# Fitting an antibody to a helical site on a NifU domain

How does a binder cover a surface where acidic, basic and oily side chains lie side by side? Burying nonpolar groups is generally favorable, but polar groups that lose their water need new partners. Here an antibody Fv faces that problem on the helices of a eukaryotic NIF system FeS cluster assembly NifU C-terminal domain-containing protein. Every structure and outcome below is computed, and none comes from measurement.

Target sequence: MFALQDDSETVAMIKELLETRIRPTVQEDGGDIEYRGFDEETGVVKLKMQGSCSGCPSSSVTLKSGIQNMLMHYVPEVTGVEQELDDEIQQPVNFHC

Starting antibody: VH: QVQLQESGPGLVKPSETLSLTCTVSGFDISGWDHHWVRQAPGKGLEWLGVIIFDESTTYNTPFTSRLTISVDTSKNQFSLKLSSVTAADTAVYYCAREALGYLKHWGQGTLVTVSS VL: EIVLTQSPDFQSVTPKEKVTITCRASQSVDKMLHWYQQKPDQSPKLLIKHISTLDKGIPSRFSGSGSGTDFTLTINSLEAEDAATYYCQQSSSLPSTFGQGTKLEIK

In silico complex, binder last:
Amino acid sequence: MFALQDDSETVAMIKELLETRIRPTVQEDGGDIEYRGFDEETGVVKLKMQGSCSGCPSSSVTLKSGIQNMLMHYVPEVTGVEQELDDEIQQPVNFHC
Amino acid sequence: QVQLQESGPGLVKPSETLSLTCTVSGFDISGWDHHWVRQAPGKGLEWLGVIIFDESTTYNTPFTSRLTISVDTSKNQFSLKLSSVTAADTAVYYCAREALGYLKHWGQGTLVTVSS
Amino acid sequence: EIVLTQSPDFQSVTPKEKVTITCRASQSVDKMLHWYQQKPDQSPKLLIKHISTLDKGIPSRFSGSGSGTDFTLTINSLEAEDAATYYCQQSSSLPSTFGQGTKLEIK
């Protein structure tokens, strides 16, 4: 995980956990995730969650509770996780399920 | 491919210290949480403790005075020491890697017998 | 400490039947409840994580459900290879705990 110089200490920890612990775990299940933001006022982390194939329910979506639990456990400022979907997740580009 | 392998003496005398090492391959253990679980013959699974990414430890209540879990990142290993053993500590000992709360990868287990 | 109580302790079952195993927690474990299968002389194997998510490679005849304190593992059409002992585990609070186990045998 690469914390940018201007990231807050909280965001740096979130990004580190996401890259070093969470993303490899999601990839074991055939999905992926990407950091999309942190709302410092609400404590909500926004993530792009993807499955192993387009158009299938993402395995990373089913792992949301575990991801939220880990982030809240190690980063006191985190209150929850929200999933963001975009048009790329919705497009049928890889039907290799 | 992530693999965990327990190693150590299979026979330990009462009152001595049981010492086991979990060697991990296919995965860098630094920054992760590592568990020990045991199972007495014919009995269920008993959680012993965890060492988390910052090397702090939490042990199950009956073991707080006797159990030490440690990590050696240079050897990609983590270890268990249980002091003052009795026959009640005879069990198969498993090391395990935690993912998101669940224990994803387990070693094959090693039987440790405590006997005079 | 959160106590997990499984039911039944033992069940003898016929192939193709539906099997239900329950796990009750002494207090809420939120969604941090996981199921493992252990065959004789083998390590436990993760089946289901976070109540209902099948681990990669686990047959679809296995399913999990429940919430709060009451959880269920279901095998919808039992196969001979499903003869094993099943454990629930909570990771909501330390110390982490396991249920006492449910042994399934084939008639």

The prefixes H: and L: mark the antibody's heavy and light chains, and target residues have no prefix. Numbering is sequential along each chain. Each design is made from, and compared with, the best so far, called the parent.

## 1. What does H:Arg97Lys/L:Lys49Arg do?

Predicted binding is greatly reduced. In the parent, H:Arg97 in CDR-H3 forms a salt bridge with Glu28, while framework residue L:Lys49 pairs with Asp29 and rests against Leu63. The mutant cannot be placed reliably on the target. Both charges are preserved, so reach or shape probably matters at one or both positions.

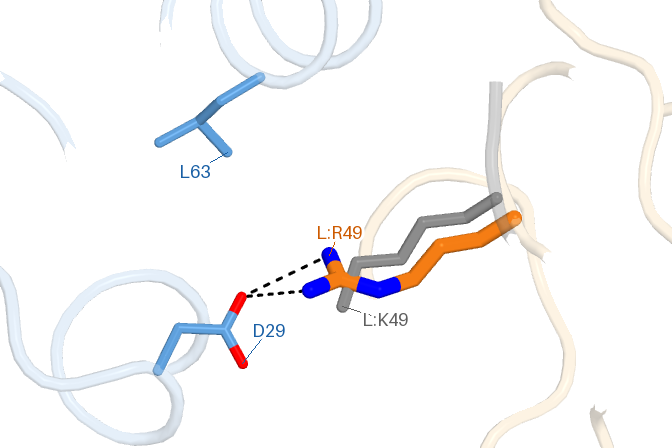
L:Lys49Arg beside Asp29 and Leu63, with the old side chain gray, the new one orange and target residues blue. Dashes in these pictures mark polar contacts in a single prediction; only those that persist from model to model count as bonds in the text.

## 2. How does L:Met32Phe fare?

It makes predicted binding much weaker. The methionine in CDR-L1 lies against Ser65 and Asn69, and with phenylalanine no dependable complex emerges. A rigid ring may not fit where a flexible chain does.

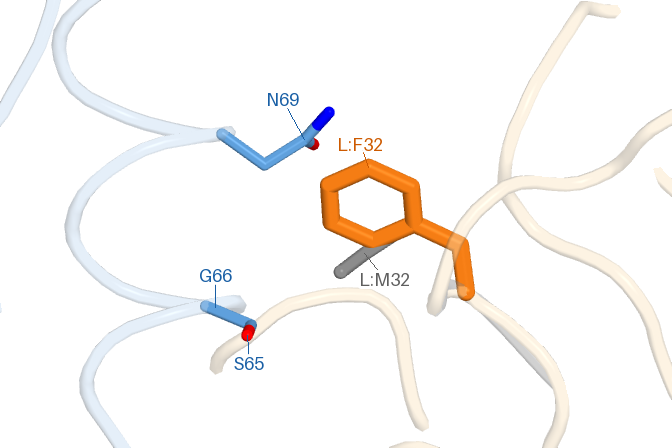
L:Met32Phe laid onto the parent's pose, with Ser65, Gly66 and Asn69.

## 3. What follows from H:Phe53Thr?

Predicted binding is improved, and this design becomes the parent. The CDR-H2 phenylalanine leans on Tyr74, whereas threonine only grazes Tyr74 and Arg21. Elsewhere, H:Asp33 settles against Arg21 and H:Glu98 gains a salt bridge to it, while L:Thr53 moves its hydrogen bond from the backbone of Thr62 to the side chain. Removing the ring may let the acidic residues close around Arg21.

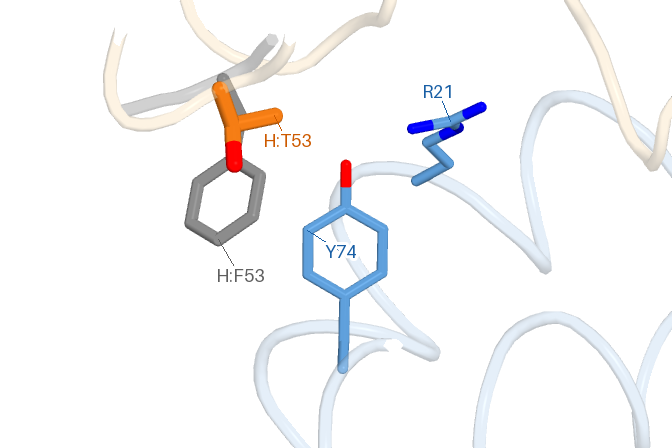
H:Phe53Thr with Arg21 and Tyr74.

## 4. What does L:Met32Phe do alongside H:Thr53?

Predicted binding is again sharply reduced. A complex with methionine against Ser65 and Asn69 gives way to an uncertain arrangement. The same result in two parents suggests a local problem with the ring, which the heavy-chain mutation does not relieve.

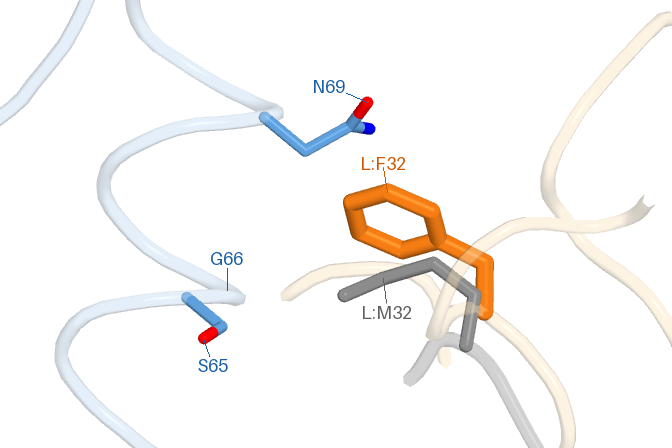
L:Met32Phe near Ser65, Gly66 and Asn69.

## 5. What is the effect of H:Tyr102Lys/L:His50Leu?

The pair gives far weaker predicted binding. In the parent, H:Tyr102 in CDR-H3 brushes Thr25 and Asp29, and L:His50 in CDR-L2 sits over Gly66. Glycine leaves the helix backbone exposed, which may suit a flat ring better than a branched leucine. However, the mutant has no trustworthy placement, and neither mutation can be blamed individually.

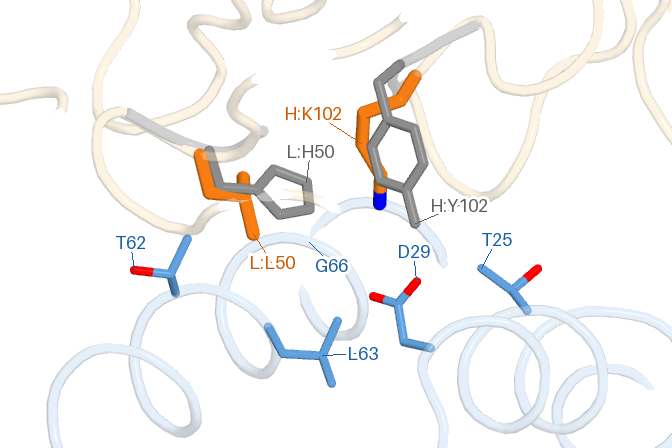
H:Tyr102Lys/L:His50Leu laid onto the parent's pose, with Thr25, Asp29, Thr62, Leu63 and Gly66.

## 6. How does H:Ile52Val/H:Thr53Ala compare?

Predicted binding is weaker. In CDR-H2, valine keeps isoleucine's faint contact with Tyr74, while alanine skims only Arg21. That arginine gains a hydrogen bond to the H:Gly31 backbone, but loses one to the H:Ala99 backbone, along with its H:Glu98 salt bridge and its packing with H:Asp33. Trimming these two side chains seems to disturb the neighboring polar network.

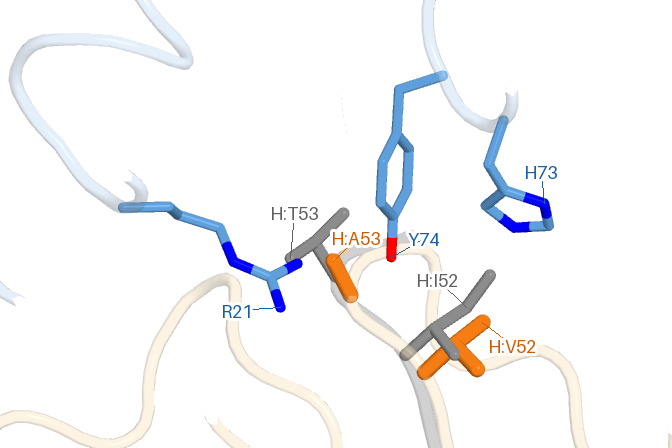
H:Ile52Val/H:Thr53Ala with Arg21, His73 and Tyr74.

## 7. What happens with H:Arg97His?

A large reduction in predicted binding follows. Arginine's salt bridge with Glu28 disappears, and histidine finds no lasting partner on the target. H:Trp32 also leaves Pro24, and new contacts of H:Ala99 with Thr25 and H:Lys104 with Glu28 do not compensate. Histidine, shorter and mostly neutral, probably lacks both the reach and the charge to pair with Glu28.

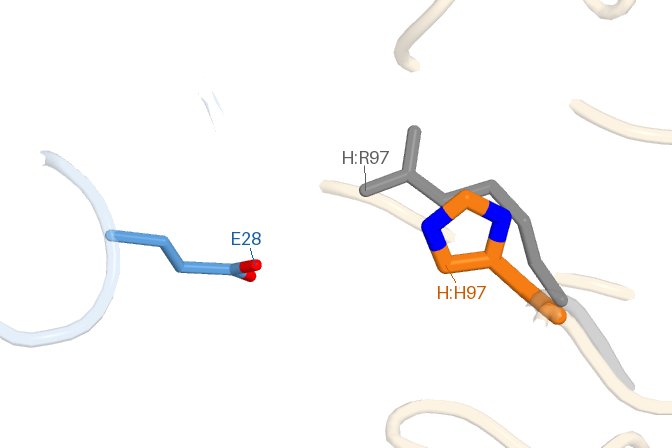
H:Arg97His with Glu28.

## 8. What does L:Thr53Val do?

Predicted binding is essentially unchanged, and the parent keeps threonine. This CDR-L2 residue both touches Thr62 and hydrogen-bonds to it. Valine, similar in shape but without a hydroxyl, retains only the packing. The hydrogen bond appears to add little, perhaps because water serves those groups about as well.

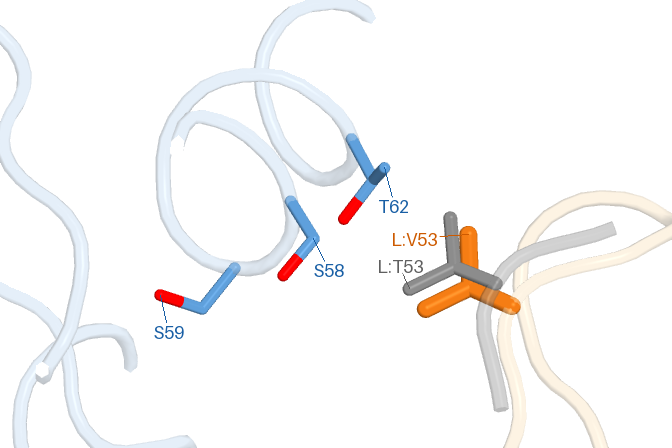
L:Thr53Val beside Ser58, Ser59 and Thr62.

## 9. How does H:Leu100Val fare?

Its predicted binding is much weaker. From CDR-H3, leucine reaches among Thr25, Gly66, Ile67 and Met70, a largely nonpolar patch. With valine, the antibody's position on the target is uncertain. Valine is also hydrophobic, but it is shorter and branches next to the backbone, so it probably cannot fill the same space.

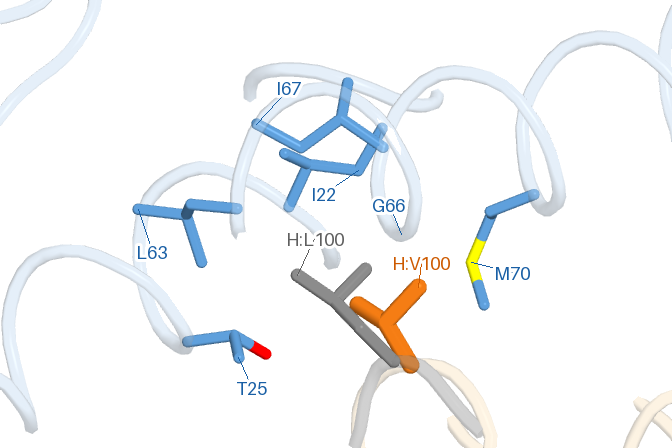
H:Leu100Val laid onto the parent's pose, with Ile22, Thr25, Leu63, Gly66, Ile67 and Met70.

## 10. What follows from L:Thr53Glu?

This mutation reduces predicted binding. Like threonine, glutamate touches Thr62 and hydrogen-bonds to it, but it also brings a negative charge close to Asp29. Since neutral valine is tolerated here, repulsion is a plausible cause, especially with L:Asp55 near the same aspartate.

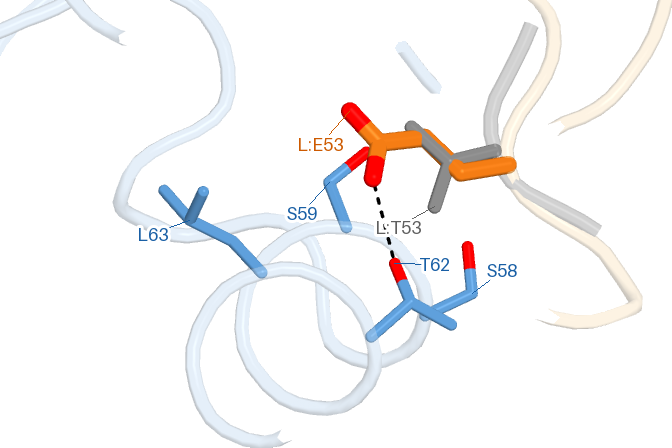
L:Thr53Glu with Ser58, Ser59, Thr62 and Leu63.

## 11. What is the effect of L:Lys49Asn?

Predicted binding becomes far weaker. Asparagine loses lysine's salt bridge to Asp29 and holds no steady contact, and the antibody shifts on the target. H:Trp32 moves from Arg21 to Glu28, H:Leu100 meets Ile22, and L:Lys31 meets Asn69. H:Asp33 loses its packing with Arg21 and its hydrogen bond to Tyr74. The framework lysine seems to help orient the whole interface.

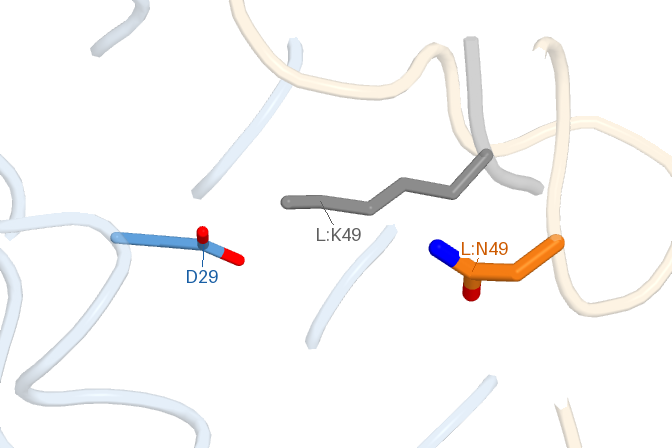
L:Lys49Asn with Asp29.

## 12. What happens with L:Lys31Asp?

Predicted binding is strongly reduced. In CDR-L1, aspartate keeps lysine's contact with Ser65 and adds a hydrogen bond to it, so the local contacts do not explain the result. Farther away, H:Tyr102 gains a hydrogen bond to Asp29, and the H:Gly31 backbone gains one to Arg21. However, Arg21 loses the same interactions with H:Asp33, H:Glu98 and H:Ala99 as in design 6, which may outweigh those gains.

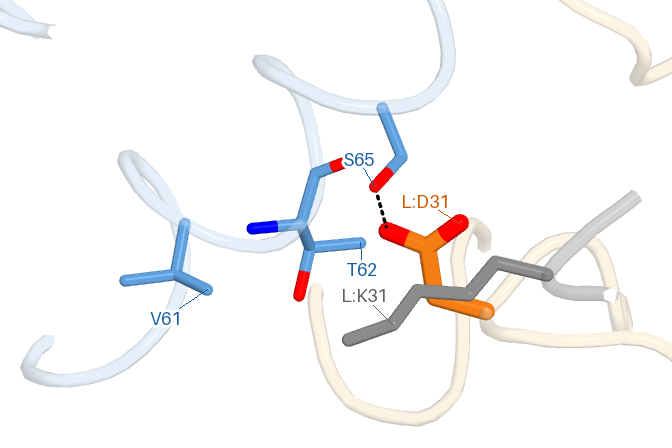
L:Lys31Asp beside Val61, Thr62 and Ser65.

## 13. How does H:Ile52Glu compare?

Predicted binding is stronger, so H:Glu52 joins H:Thr53 in the parent. Isoleucine makes only glancing contact with Tyr74, whereas glutamate lies against His73 and hydrogen-bonds to it. The likely benefit is that an underused hydrophobic group gives way to an acceptor long enough to reach the histidine ring.

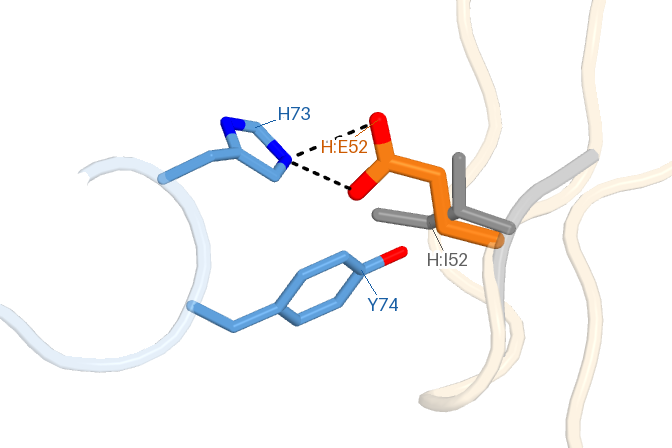
H:Ile52Glu with His73 and Tyr74.

## 14. What does H:Ala99Gly/H:Leu100Val do?

Together they greatly reduce predicted binding. Glycine preserves alanine's backbone hydrogen bond to Arg21. Valine reaches only Met70, giving up leucine's contacts with Thr25, Gly66 and Ile67. Lost packing would agree with design 9, though glycine may also make CDR-H3 more flexible.

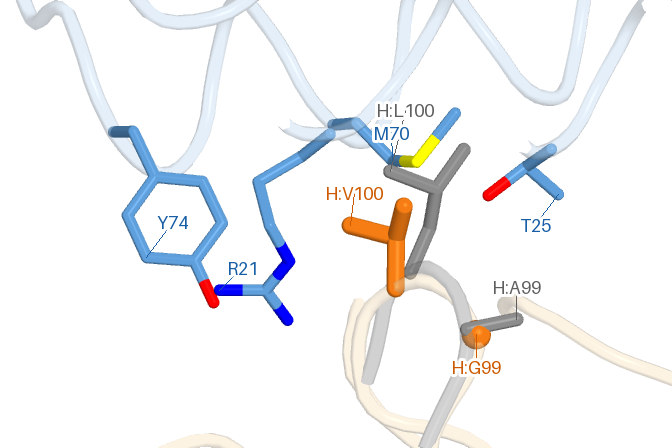
H:Ala99Gly/H:Leu100Val with Arg21, Thr25, Met70 and Tyr74, the parent laid onto the new pose.

## 15. What follows from H:Thr53Ile/H:Leu100Thr?

The result is much weaker predicted binding. Isoleucine at H:53 turns a light touch on Tyr74 into fuller packing, but threonine at H:100 keeps only Gly66 among leucine's partners. A short, polar side chain probably suits that patch poorly, although this pair does not separate the two effects.

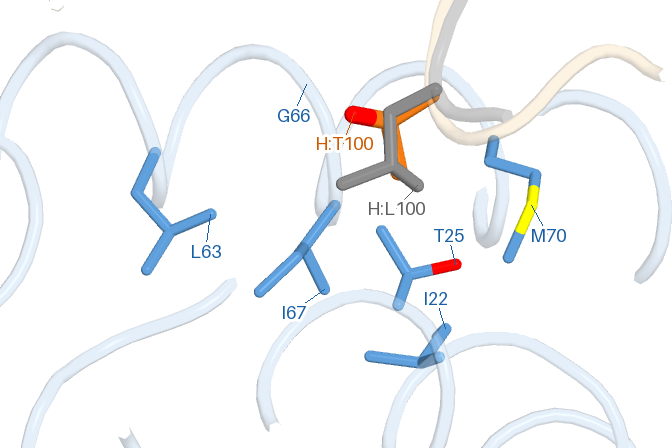
H:Leu100Thr with Ile22, Thr25, Leu63, Gly66, Ile67 and Met70.

## 16. How does H:Lys104Asp/L:Lys31Tyr fare?

Predicted binding is improved, and both mutations are kept. Where L:Lys31 meets only Ser65, tyrosine spreads across Val61, Thr62 and Ser65. In CDR-H3, a lysine that scarcely reaches Glu28 becomes an aspartate, putting like charges close together. Elsewhere, H:Thr53 gains packing and a backbone hydrogen bond with Tyr74, H:Glu98 adds a backbone hydrogen bond with Arg21, and H:Leu100 loses Ile67. The ring's broader coverage may outweigh some repulsion, but neither mutation is tested alone.

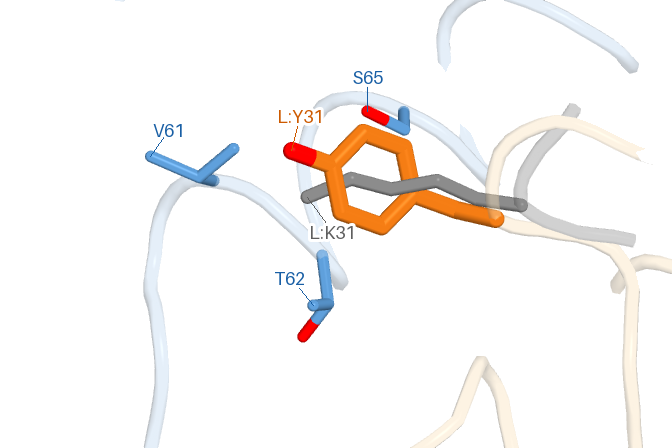
L:Lys31Tyr beside Val61, Thr62 and Ser65.

## What does this target want from a binder?

Design 16 ranks highest, with far stronger predicted binding than the start and a confidently modelled interface. It carries H:Ile52Glu/H:Phe53Thr/H:Lys104Asp/L:Lys31Tyr.

Its sequence: VH: QVQLQESGPGLVKPSETLSLTCTVSGFDISGWDHHWVRQAPGKGLEWLGVIETDESTTYNTPFTSRLTISVDTSKNQFSLKLSSVTAADTAVYYCAREALGYLDHWGQGTLVTVSS VL: EIVLTQSPDFQSVTPKEKVTITCRASQSVDYMLHWYQQKPDQSPKLLIKHISTLDKGIPSRFSGSGSGTDFTLTINSLEAEDAATYYCQQSSSLPSTFGQGTKLEIK

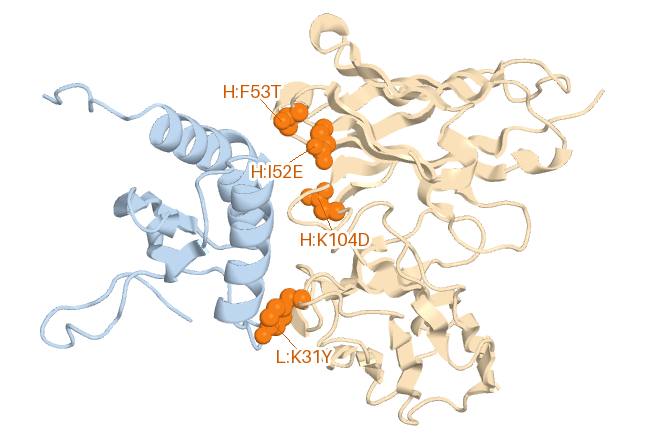
The whole final complex, with the target pale blue, the antibody pale orange and side chains that differ from the start as orange spheres.

The predictions favor a hydrophobic contact supported by well-placed charges. Leucine at H:100 covers Thr25, Gly66 and Met70. Long, positive side chains, arginine at H:97 and lysine at L:49, pair with Glu28 and Asp29. Arg21 is met by the acids H:Asp33 and H:Glu98, the backbone of H:Ala99 and the ring of H:Trp32.

Around these, the predictions favor glutamate at H:52 for His73, threonine over phenylalanine at H:53, and flexible methionine at L:32. Either threonine or valine serves at L:53. Tyrosine at L:31 and aspartate at H:104 are supported only as a pair.

The changes to avoid, by these predictions, are shortening H:Leu100, removing either positive anchor, and placing phenylalanine at L:32, aspartate at L:31 or glutamate at L:53. Even an added hydrogen bond can come with weaker predicted binding, so each mutation is best judged across the whole interface, including the network around Arg21.